Researcher: The site on this target, an Imm1 family immunity protein from Prauserella, mixes aromatic and aliphatic side chains on its strands with acids and bases close by. A binder has to cover the greasy surface without leaving polar groups buried and unpaired.

The target sequence is: MVALDAWYDHDGPTRVTTAAELDAVLDTVAAMSGPTLVAFNAADDPASAGLLNVGLDAERGVGVVHHAGRGRGYFSLGEASNVDTMLYYYMGSDTEFPPQSEIPVADVRRAAHEYFVNGALPASVIRWQRDERSTV

The starting nanobody (VHH) is: QVQLVESGGGLVQAGGSLRLSCTASGRTSGIFNMAWFRQAPGKEREFLATVRWSSGKTYYMDSVKGRFTISRDKGKNTVYLQMDSLKPEDTAVYYCTAFASGRFISLYWGQGTQVTVSS

Folding the sequences together gives this model.
């Protein structure tokens, strides 16, 4: 497990050092109005694990995941309806996710926990599509 | 892609002041939040203060509240950290960060600037 900083409101990051603390952050974000993001980075060496963006939309029971390391980006790949670009909000900014990126909320939460455990792109619980326009 | 460059670090006596600057360049139009962190040798990188880019709303960790002030100049794509009443325990490398939106949220880091507070 790696200590994380979680970014989801105006009051600065919340430090996450336990699975229970991770779930508390995810629950807080899920309770916010509308589709909302939280961003996670490793506390000691932010580049080591990449940035994990987690979007939650509790009313629709879905969310999104994006992982950005140096030079590479990946979006979650689901079987949700192929609709227009989805918007998830972070600190008052719109963030666009591509069609087919939404997955069940349970899978989003499992991916966040895998990232917390391994400090790396969570590869075992969700499918990924490459972000072909990612530049870091 | 965004590049961040910190400046203003140096050696200062306890009780003194320093002002750090961090200038963003590149694709800066999506920046919505900037922050300062620090890392002392052998310790975890520590969050200090953040400013919401659009509103200027700020937040501070208790350890620096009242001594440090974060501010931004949107016209110069620059965030500042005014550090007053410096203590030896403030000795660290100070890092600037920026969150930028686009197709996804990206987090960028500067290279750091050393601050050394002597007793």
């Amino acid at each position: 497990m790696v200590a994380l900083d979680a970014w989801y409101d105006h009051d600065g990051p919340t430090r996450v050092t336990t699975a229970a603390e991770l779930d508390a952050v995810l629950d807080t974000v899920a309770a916010m109005s509308g589709p909302t993001l939280v961003a996670f980075n490793a506390a000691d060496d932010p580049a080591s694990a990449g940035l994990l963006n987690v979007g939650l939309d509790a009313e629709r029971g879905v969310g999104v995941v994006h992982h950005a390391g140096r030079g590479r980006g990946y979006f979650s790949l689901g079987e949700a309806s192929n609709v227009d670009t989805m918007l998830y909000y972070y600190m008052g900014s719109d963030t666009e996710f591509p069609p087919q990126s939404e997955i069940p909320v349970a899978d989003v939460r499992r991916a966040a926990h895998e990232y917390f455990v391994n400090g790396a792109l969570p590869a075992s619980v969700i499918r990924w599509q490459r972000d072909e326009r990612s530049t870091v | 892609q965004v590049q961040l460059v910190e400046s203003g670090g140096g050696l200062v006596q306890a009780g003194g002041s320093l002002r750090l600057s961090c200038t963003a360049s590149g694709r800066t139009s999506g920046i919505f939040n900037m922050a300062w962190f620090r890392q002392a040798p052998g310790k975890e990188r520590e969050f200090l203060a953040t400013v919401r880019w659009s509103s200027g709303k700020t937040y501070y960790m208790d350890s620096v509240k009242g001594r440090f002030t974060i501010s931004r100049d949107k016209g110069k794509n620059t965030v500042y950290l005014q550090m007053d009443s410096l203590k030896p325990e403030d000795t660290a490398v100070y890092y600037c960060t920026a969150f930028a939106s686009g197709r996804f949220i990206s987090l960028y880091w500067g290279q750091g600037t050393q601050v050394t507070v002597s007793s």

How do they meet?

Modeller: All structures and binding changes here are computed predictions, not observations. Numbering is sequential along each chain, with no antibody scheme.

In the binder's CDR3 loop, Phe99, Phe104 and Ile105 cover target Trp7, Leu37, His66, Phe75, Tyr90 and Thr95. CDR1 rests around target Met91, and CDR2 meets the target loop from His10 to Gly12. The framework also takes part, with Glu44 forming a salt bridge to target Arg15.

Researcher: Is complex formation favoured or disfavoured by the binder mutations K57Y+Y59E+F99Y?

Modeller: Disfavoured, in the prediction. Originally, binder Lys57 touches target His10, Tyr59 lies against target Asp11 and Gly12, and Phe99 meets target Trp7 and Tyr90. The variant cannot be placed reliably. Glutamate might repel target Asp11, or the hydroxyl added at 99 might be awkward to bury, but neither effect is isolated.

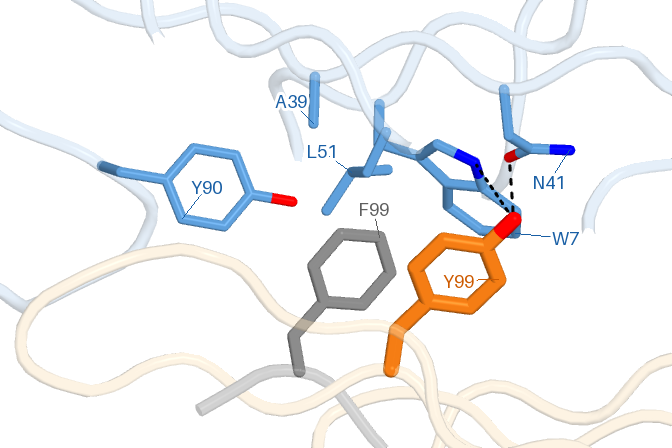
F99Y is shown near target Trp7 and Tyr90, with the old side chain gray, the new one orange and target residues blue. Dashes in these pictures mark polar contacts in a single prediction; a bond that most other predictions lack is treated as absent in the text.

Researcher: Is N33V+Y59W+S101H predicted to improve on the starting design?

Modeller: No, it is a step backward. Beforehand, binder Asn33 touches target Met91, Tyr59 meets the target's Asp11 loop, and Ser101 only grazes target Ser93 to Thr95. No dependable arrangement emerges for the variant, so contacts cannot explain the loss.

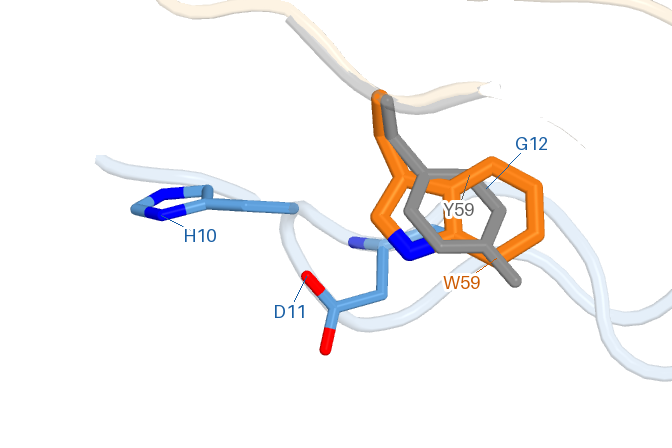
Y59W is shown by target His10, Asp11 and Gly12, with the variant laid onto the earlier pose.

Researcher: Is S101K+R103Y+I105P a tighter or a looser binder than the start?

Modeller: Far tighter, as modelled, and it becomes the best design so far. Lys101 reaches target Asp94 with a salt bridge and a hydrogen bond to its backbone, neither of which serine makes. Tyr103 removes a positive charge beside target Arg133 and hardly touches it. Pro105 keeps isoleucine's backbone hydrogen bond to target Asn53 and its contact with Thr95, giving up target Leu37 and Tyr90. Lysine's reach and proline's stiffening of the loop may both help, though the credit belongs to the set.

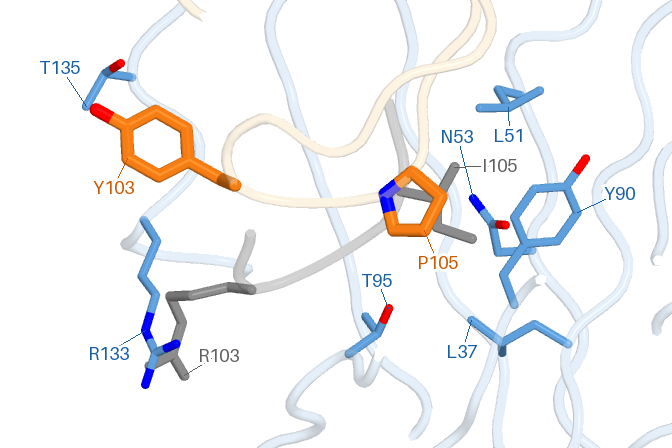
I105P and R103Y are shown with target Leu37, Asn53, Thr95 and Arg133.

Researcher: Should R52Y+Y103R be avoided on that new design?

Modeller: Yes, predicted binding drops sharply. Binder Arg52 has a salt bridge to target Asp9, a hydrogen bond to the His10 backbone and contact with Met91. Tyrosine cannot keep that charge pair, and Arg103 returns a positive charge near target Arg133. With no reliable structure for the variant, the blame stays unassigned.

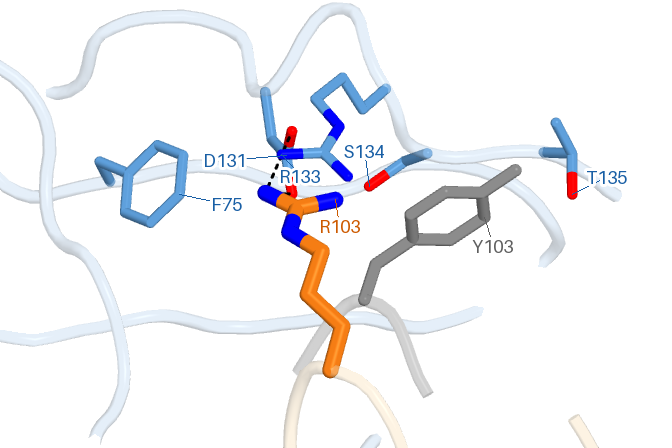
Y103R is shown near target Asp131 and Arg133.

Researcher: Does F99L+F104M favour or disfavour the complex?

Modeller: It is predicted to favour it strongly, and both mutations carry forward. Phe99 touches target Ala39 and Tyr90, whereas Leu99 meets target Trp7, Tyr90 and Met91. Met104 keeps phenylalanine's target partners: Asn53, His66, Phe75, Thr95 and Phe97. Elsewhere, binder Asn33 gains hydrogen bonds to target His10, while binder Lys101 loses its salt bridge. Pliable aliphatic chains may fit among these aromatics better than rigid rings do.

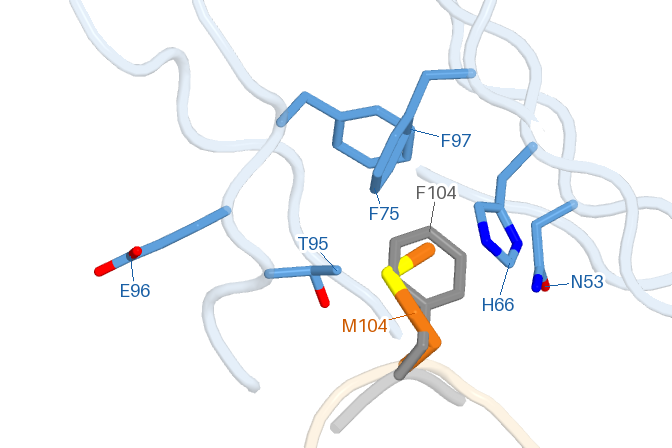
F104M is shown among target His66, Phe75, Thr95 and Phe97.

Researcher: Is T50S+Y103Q expected to improve on the best design so far?

Modeller: No, it is a large step backward. Binder Thr50 rests on target Asp11, while Tyr103 hydrogen-bonds to target Asp131 and lies against Arg133. Losing a methyl group and a ring plausibly removes useful packing, but the variant's placement is uncertain.

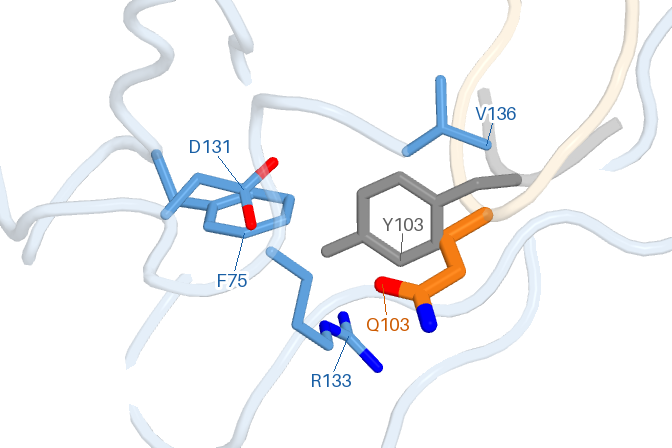
Y103Q is shown with target Phe75, Asp131 and Arg133.

Researcher: Does N33T+K101Y+P105S bind more tightly or more loosely?

Modeller: Much more loosely, by prediction. It replaces three hydrogen-bonding binder residues: Asn33, paired with target His10; Lys101, with the target's Asp94 backbone; and Pro105, whose backbone pairs with target Asn53. The new contacts are unresolved. Serine could keep a backbone bond, but would offer less than proline to target Leu37 and Tyr90, which the ring touches in this design.

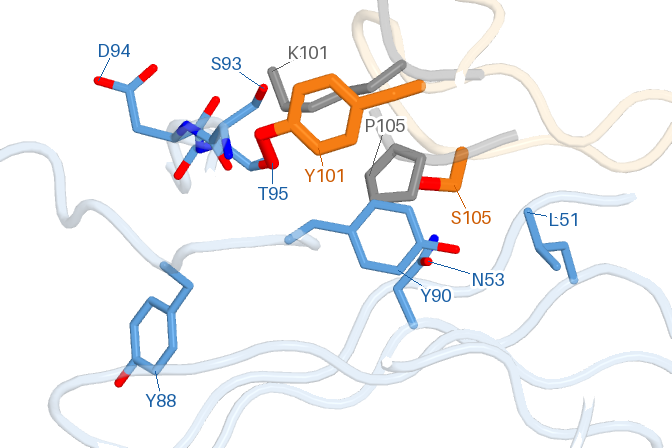
K101Y and P105S are shown near target Asn53, Tyr90 and Asp94.

Researcher: Should a designer avoid R52F+L99F+Y103L?

Modeller: Yes, computed binding falls steeply, and no trustworthy pose remains. Phenylalanine and leucine side chains cannot reproduce the hydrogen bonds from binder Arg52 to target His10 and from Tyr103 to target Asp131. Position 99 also regains a ring beside target Trp7 and Tyr90. Any of these could contribute.

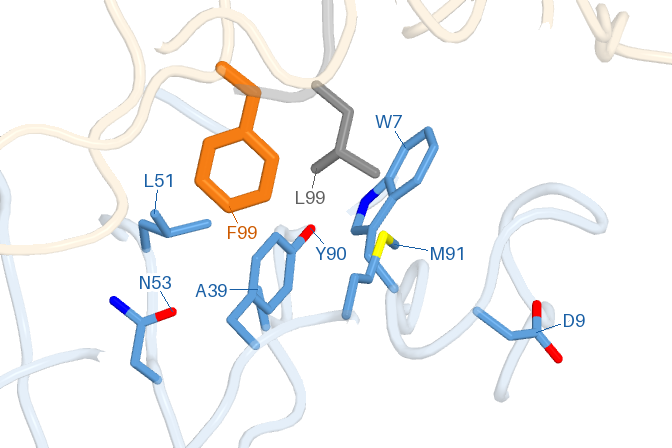
L99F is shown among target Trp7, Tyr90 and Met91.

Researcher: Is complex formation favoured or disfavoured by S55D+Y103R+S106E?

Modeller: Favoured in the model, making this the best design so far. Arg103 turns tyrosine's hydrogen bond with target Asp131 into a salt bridge and bonds to the backbone of target Arg133, which may outweigh the nearby like charge. As with the serines they replace, Asp55 has no steady contact and Glu106 just brushes target Leu51, so contacts reveal no role for them. Binder Lys101 gains contact with target Tyr90 and a hydrogen bond to Ser93, while Pro105 loses its bond to target Asn53.

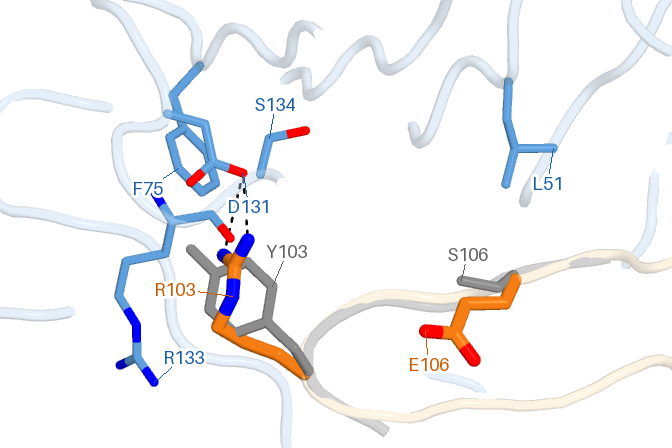
Y103R and S106E are shown with target Leu51, Asp131 and Arg133.

Researcher: Is F32Y+T50S+M104Q a predicted improvement on that?

Modeller: No, it is a setback. Tyr32 keeps phenylalanine's packing and adds hydrogen bonds to target Ser93 and the Tyr90 backbone. Gln104 bonds to the target's Glu96 backbone but loses methionine's contact with Thr95. Ser50 loosens from target Asp11, and binder Asn33 leaves target His10. The new bonds may not repay the cost of stripping water from polar groups.

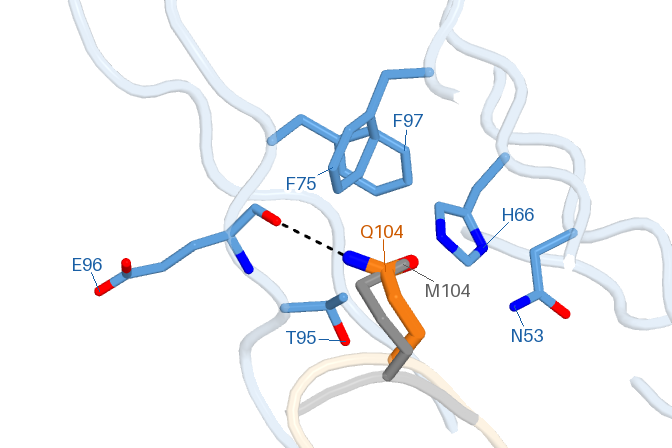
M104Q is shown near target His66, Phe75, Glu96 and Phe97.

Researcher: Relative to the best design so far, is R52Y+L99I tighter or looser?

Modeller: Neither; predicted affinity is about the same, and the pair is not kept. Where Arg52 now only touches target His10, Tyr52 spreads over target Asp9, His10, Gly12 and Met91, bonding to the loop's backbone. Ile99 keeps target Trp7 and Tyr90 but loses Met91. The binder shifts, and its Asn33 loses the bonds to target His10, so gains and losses may cancel.

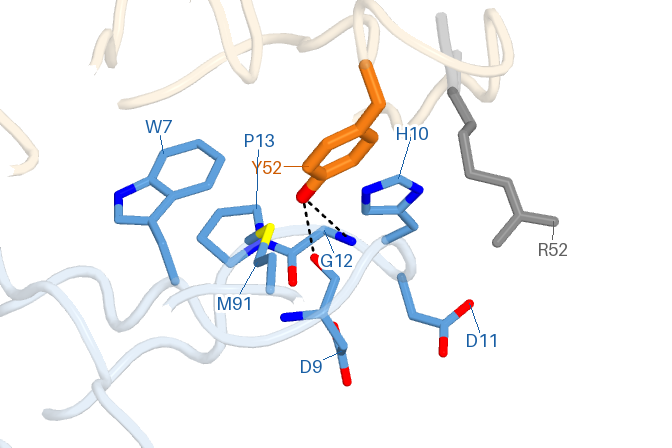
R52Y is shown with target Asp9, His10, Gly12 and Met91.

Researcher: Should K101V+M104F+P105I be avoided?

Modeller: Yes, modelled binding is far weaker. Val101 still touches target Tyr90 and Ser93 but cannot make lysine's hydrogen bonds. Phe104 trades target Thr95 and Phe97 for Asn53, and binder Asn33 parts from target His10. Ile105 adds contact with target Val38 and Ala39 and restores the backbone bond to Asn53, apparently without making up the difference.

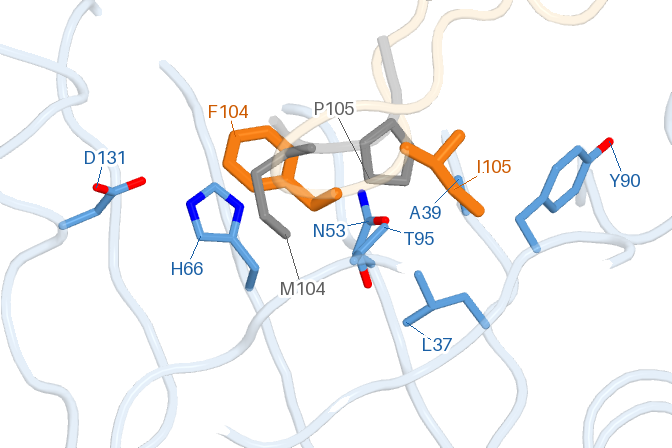
P105I and M104F are shown near target Leu37, Ala39, Asn53 and His66.

Researcher: Does T50Q+K101T favour or disfavour association?

Modeller: It strongly disfavours it, the prediction says. Gln50 exchanges threonine's contact with target Asp11 for a bond to the His10 backbone, while binder Asn33 loses that histidine. Thr101 retains only target Tyr90. It seems too short to reach target Ser93, Asp94 and Thr95 as lysine does.

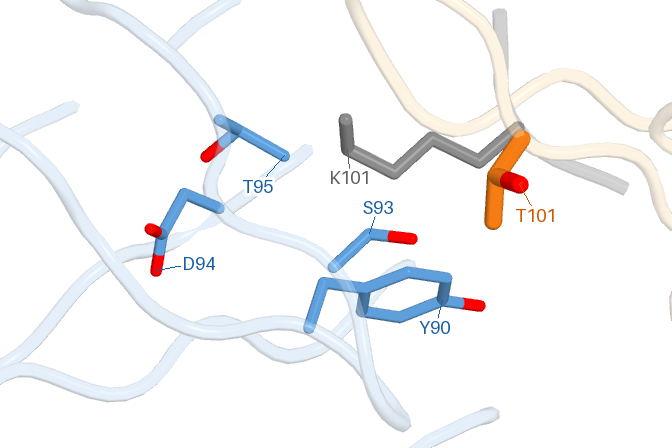
K101T is shown by target Tyr90, Ser93, Asp94 and Thr95.

Researcher: Is F32L+Y59N+P105W predicted to beat the best design so far?

Modeller: No, it falls far behind. Leu32 keeps target Tyr90 and Met91 and adds His10, and Asn59 stays on target Asp11, adding a bond to its backbone. Trp105 leaves proline's place by target Leu37 and Asn53 for Ser93 and Thr95. Binder Lys101 loses target Tyr90, and binder Leu99 loses target Met91, suggesting that the bulky ring disturbs its neighbours.

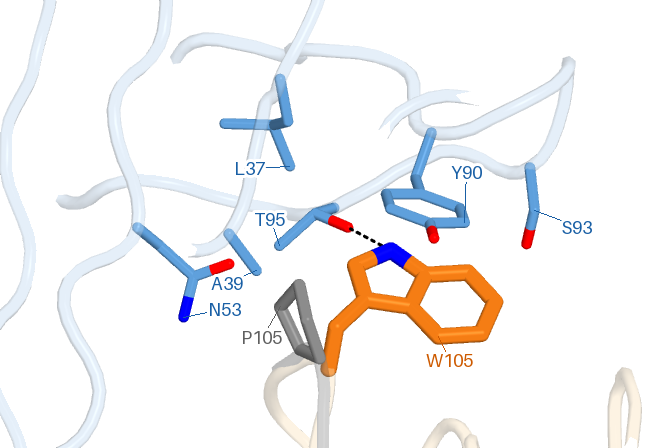
P105W is shown with target Leu37, Asn53, Tyr90 and Thr95.

Researcher: Is L99M+K101N+P105S a tighter or a looser binder?

Modeller: Far looser, as computed, with no well-defined complex. Binder Leu99, Lys101 and Pro105 all lean on target Tyr90 beforehand. Asparagine lacks lysine's reach and serine lacks proline's rigidity, so the loop may no longer hold its fit there.

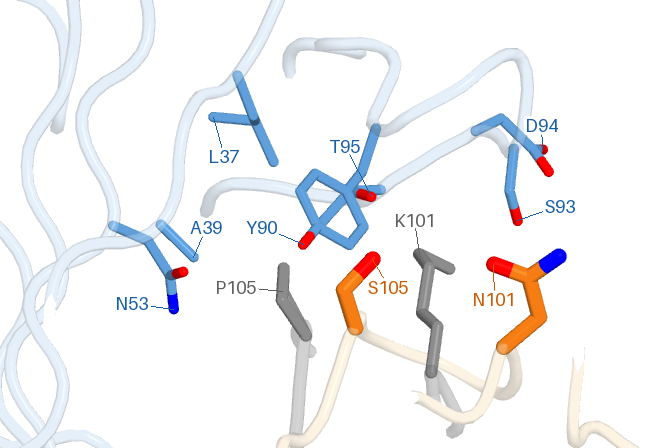
P105S and K101N are shown near target Asn53, Tyr90 and Asp94, with the variant laid onto the earlier pose.

Researcher: Is F32L+A100W+P105M one to avoid?

Modeller: Yes, expected binding drops heavily. Binder Phe32 and Pro105 both adjoin target Tyr90, while Ala100 makes no lasting target contact. Tryptophan might crowd the loop and methionine might loosen it, but the variant's geometry is too uncertain to tell.

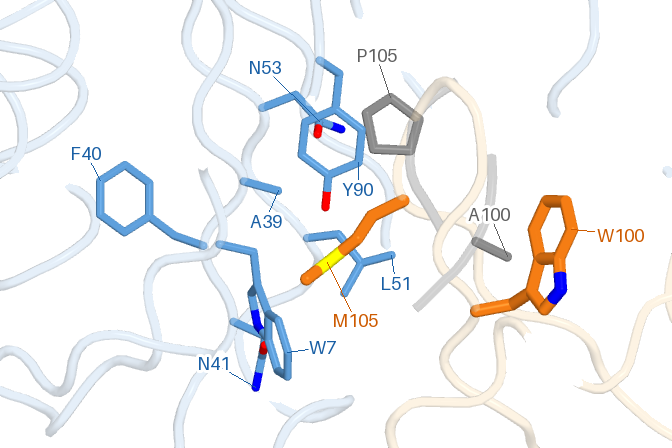
P105M and A100W are shown with target Trp7, Ala39, Asn53 and Tyr90.

Researcher: Is the complex favoured or disfavoured by T50K+L99M?

Modeller: Strongly disfavoured in the model. Lys50 leaves threonine's partner, target Asp11, for Gly12 and the His10 backbone, forming no salt bridge despite the loop's acids. Met99 keeps target Trp7 and Tyr90 but loses Met91, and binder Asn33 loses target His10. Similar losses accompany the neutral R52Y+L99I, so they do not fully explain this drop.

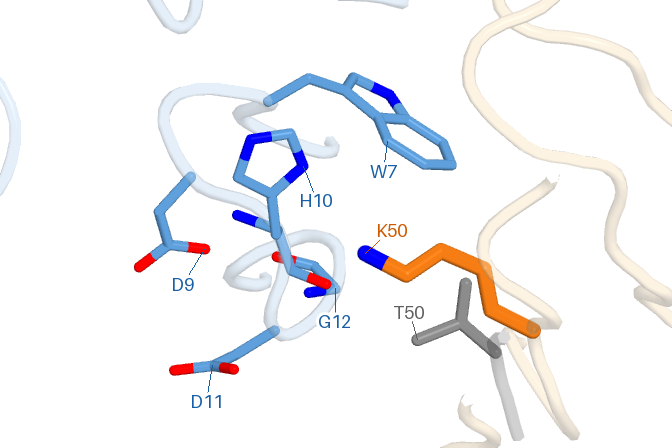
T50K is shown by target Asp9, His10, Asp11 and Gly12.

Researcher: Is K101S+R103Y predicted to be an improvement?

Modeller: No, it is a long step backward. Ser101 has no stable contact, giving up lysine's packing and its bonds to target Ser93 and Asp94. Tyr103 keeps a hydrogen bond to target Asp131 but forfeits the salt bridge and the bond to the Arg133 backbone. Since Tyr103 appears in earlier leading designs, losing lysine may be the larger cost.

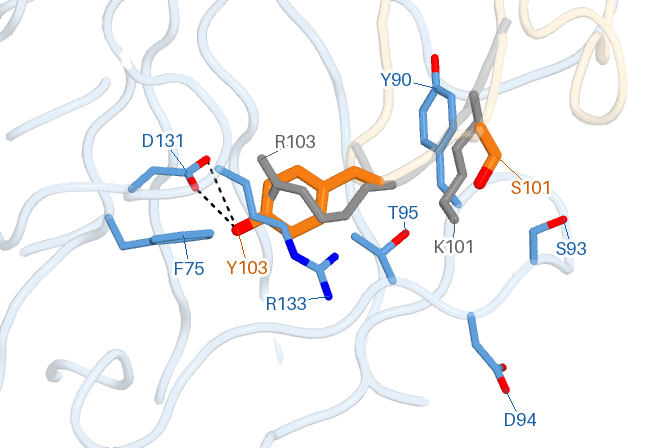
R103Y and K101S are shown with target Ser93, Asp94, Asp131 and Arg133.

Researcher: Which design is best overall?

Modeller: The one carrying S55D+F99L+S101K+F104M+I105P+S106E, with position 103 back at its original arginine. It is predicted to bind far better than the start, through a confidently modelled interface.

Its sequence is: QVQLVESGGGLVQAGGSLRLSCTASGRTSGIFNMAWFRQAPGKEREFLATVRWSDGKTYYMDSVKGRFTISRDKGKNTVYLQMDSLKPEDTAVYYCTALAKGRMPELYWGQGTQVTVSS

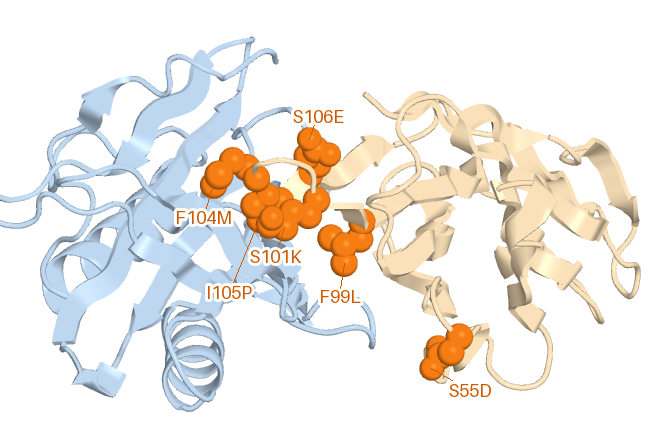
The final complex is shown with the target pale blue, the binder pale orange and side chains that differ from the start as orange spheres.

Researcher: What does this target want from a binder?

Modeller: The predictions favour a CDR3 that combines moderate hydrophobic bulk with long, basic side chains, though each preference is inferred from grouped mutations. Leu99 fits target Trp7, Tyr90 and Met91; Met104 fits target His66, Phe75 and Phe97; and compact Pro105 sits by target Leu37 and Asn53. Lys101 supplies the reach to bond with target Ser93 and the Asp94 backbone, and Arg103 pairs with target Asp131.

Around that core, the favoured design keeps Phe32 on target Tyr90 and Met91, Asn33 and Arg52 at target His10, and Thr50 and Tyr59 at target Asp11. Binder framework residues Phe37, Glu44, Arg45, Phe47 and Trp109 also make contact, although no variant probes them.

The predictions disfavour every combination that replaces Lys101, Pro105 or Thr50, as well as those returning phenylalanine to 99 or 104, while Tyr52 with Ile99 is tolerated. They favour preserving the close fit of CDR3 over adding hydrogen bonds or bulk at its expense.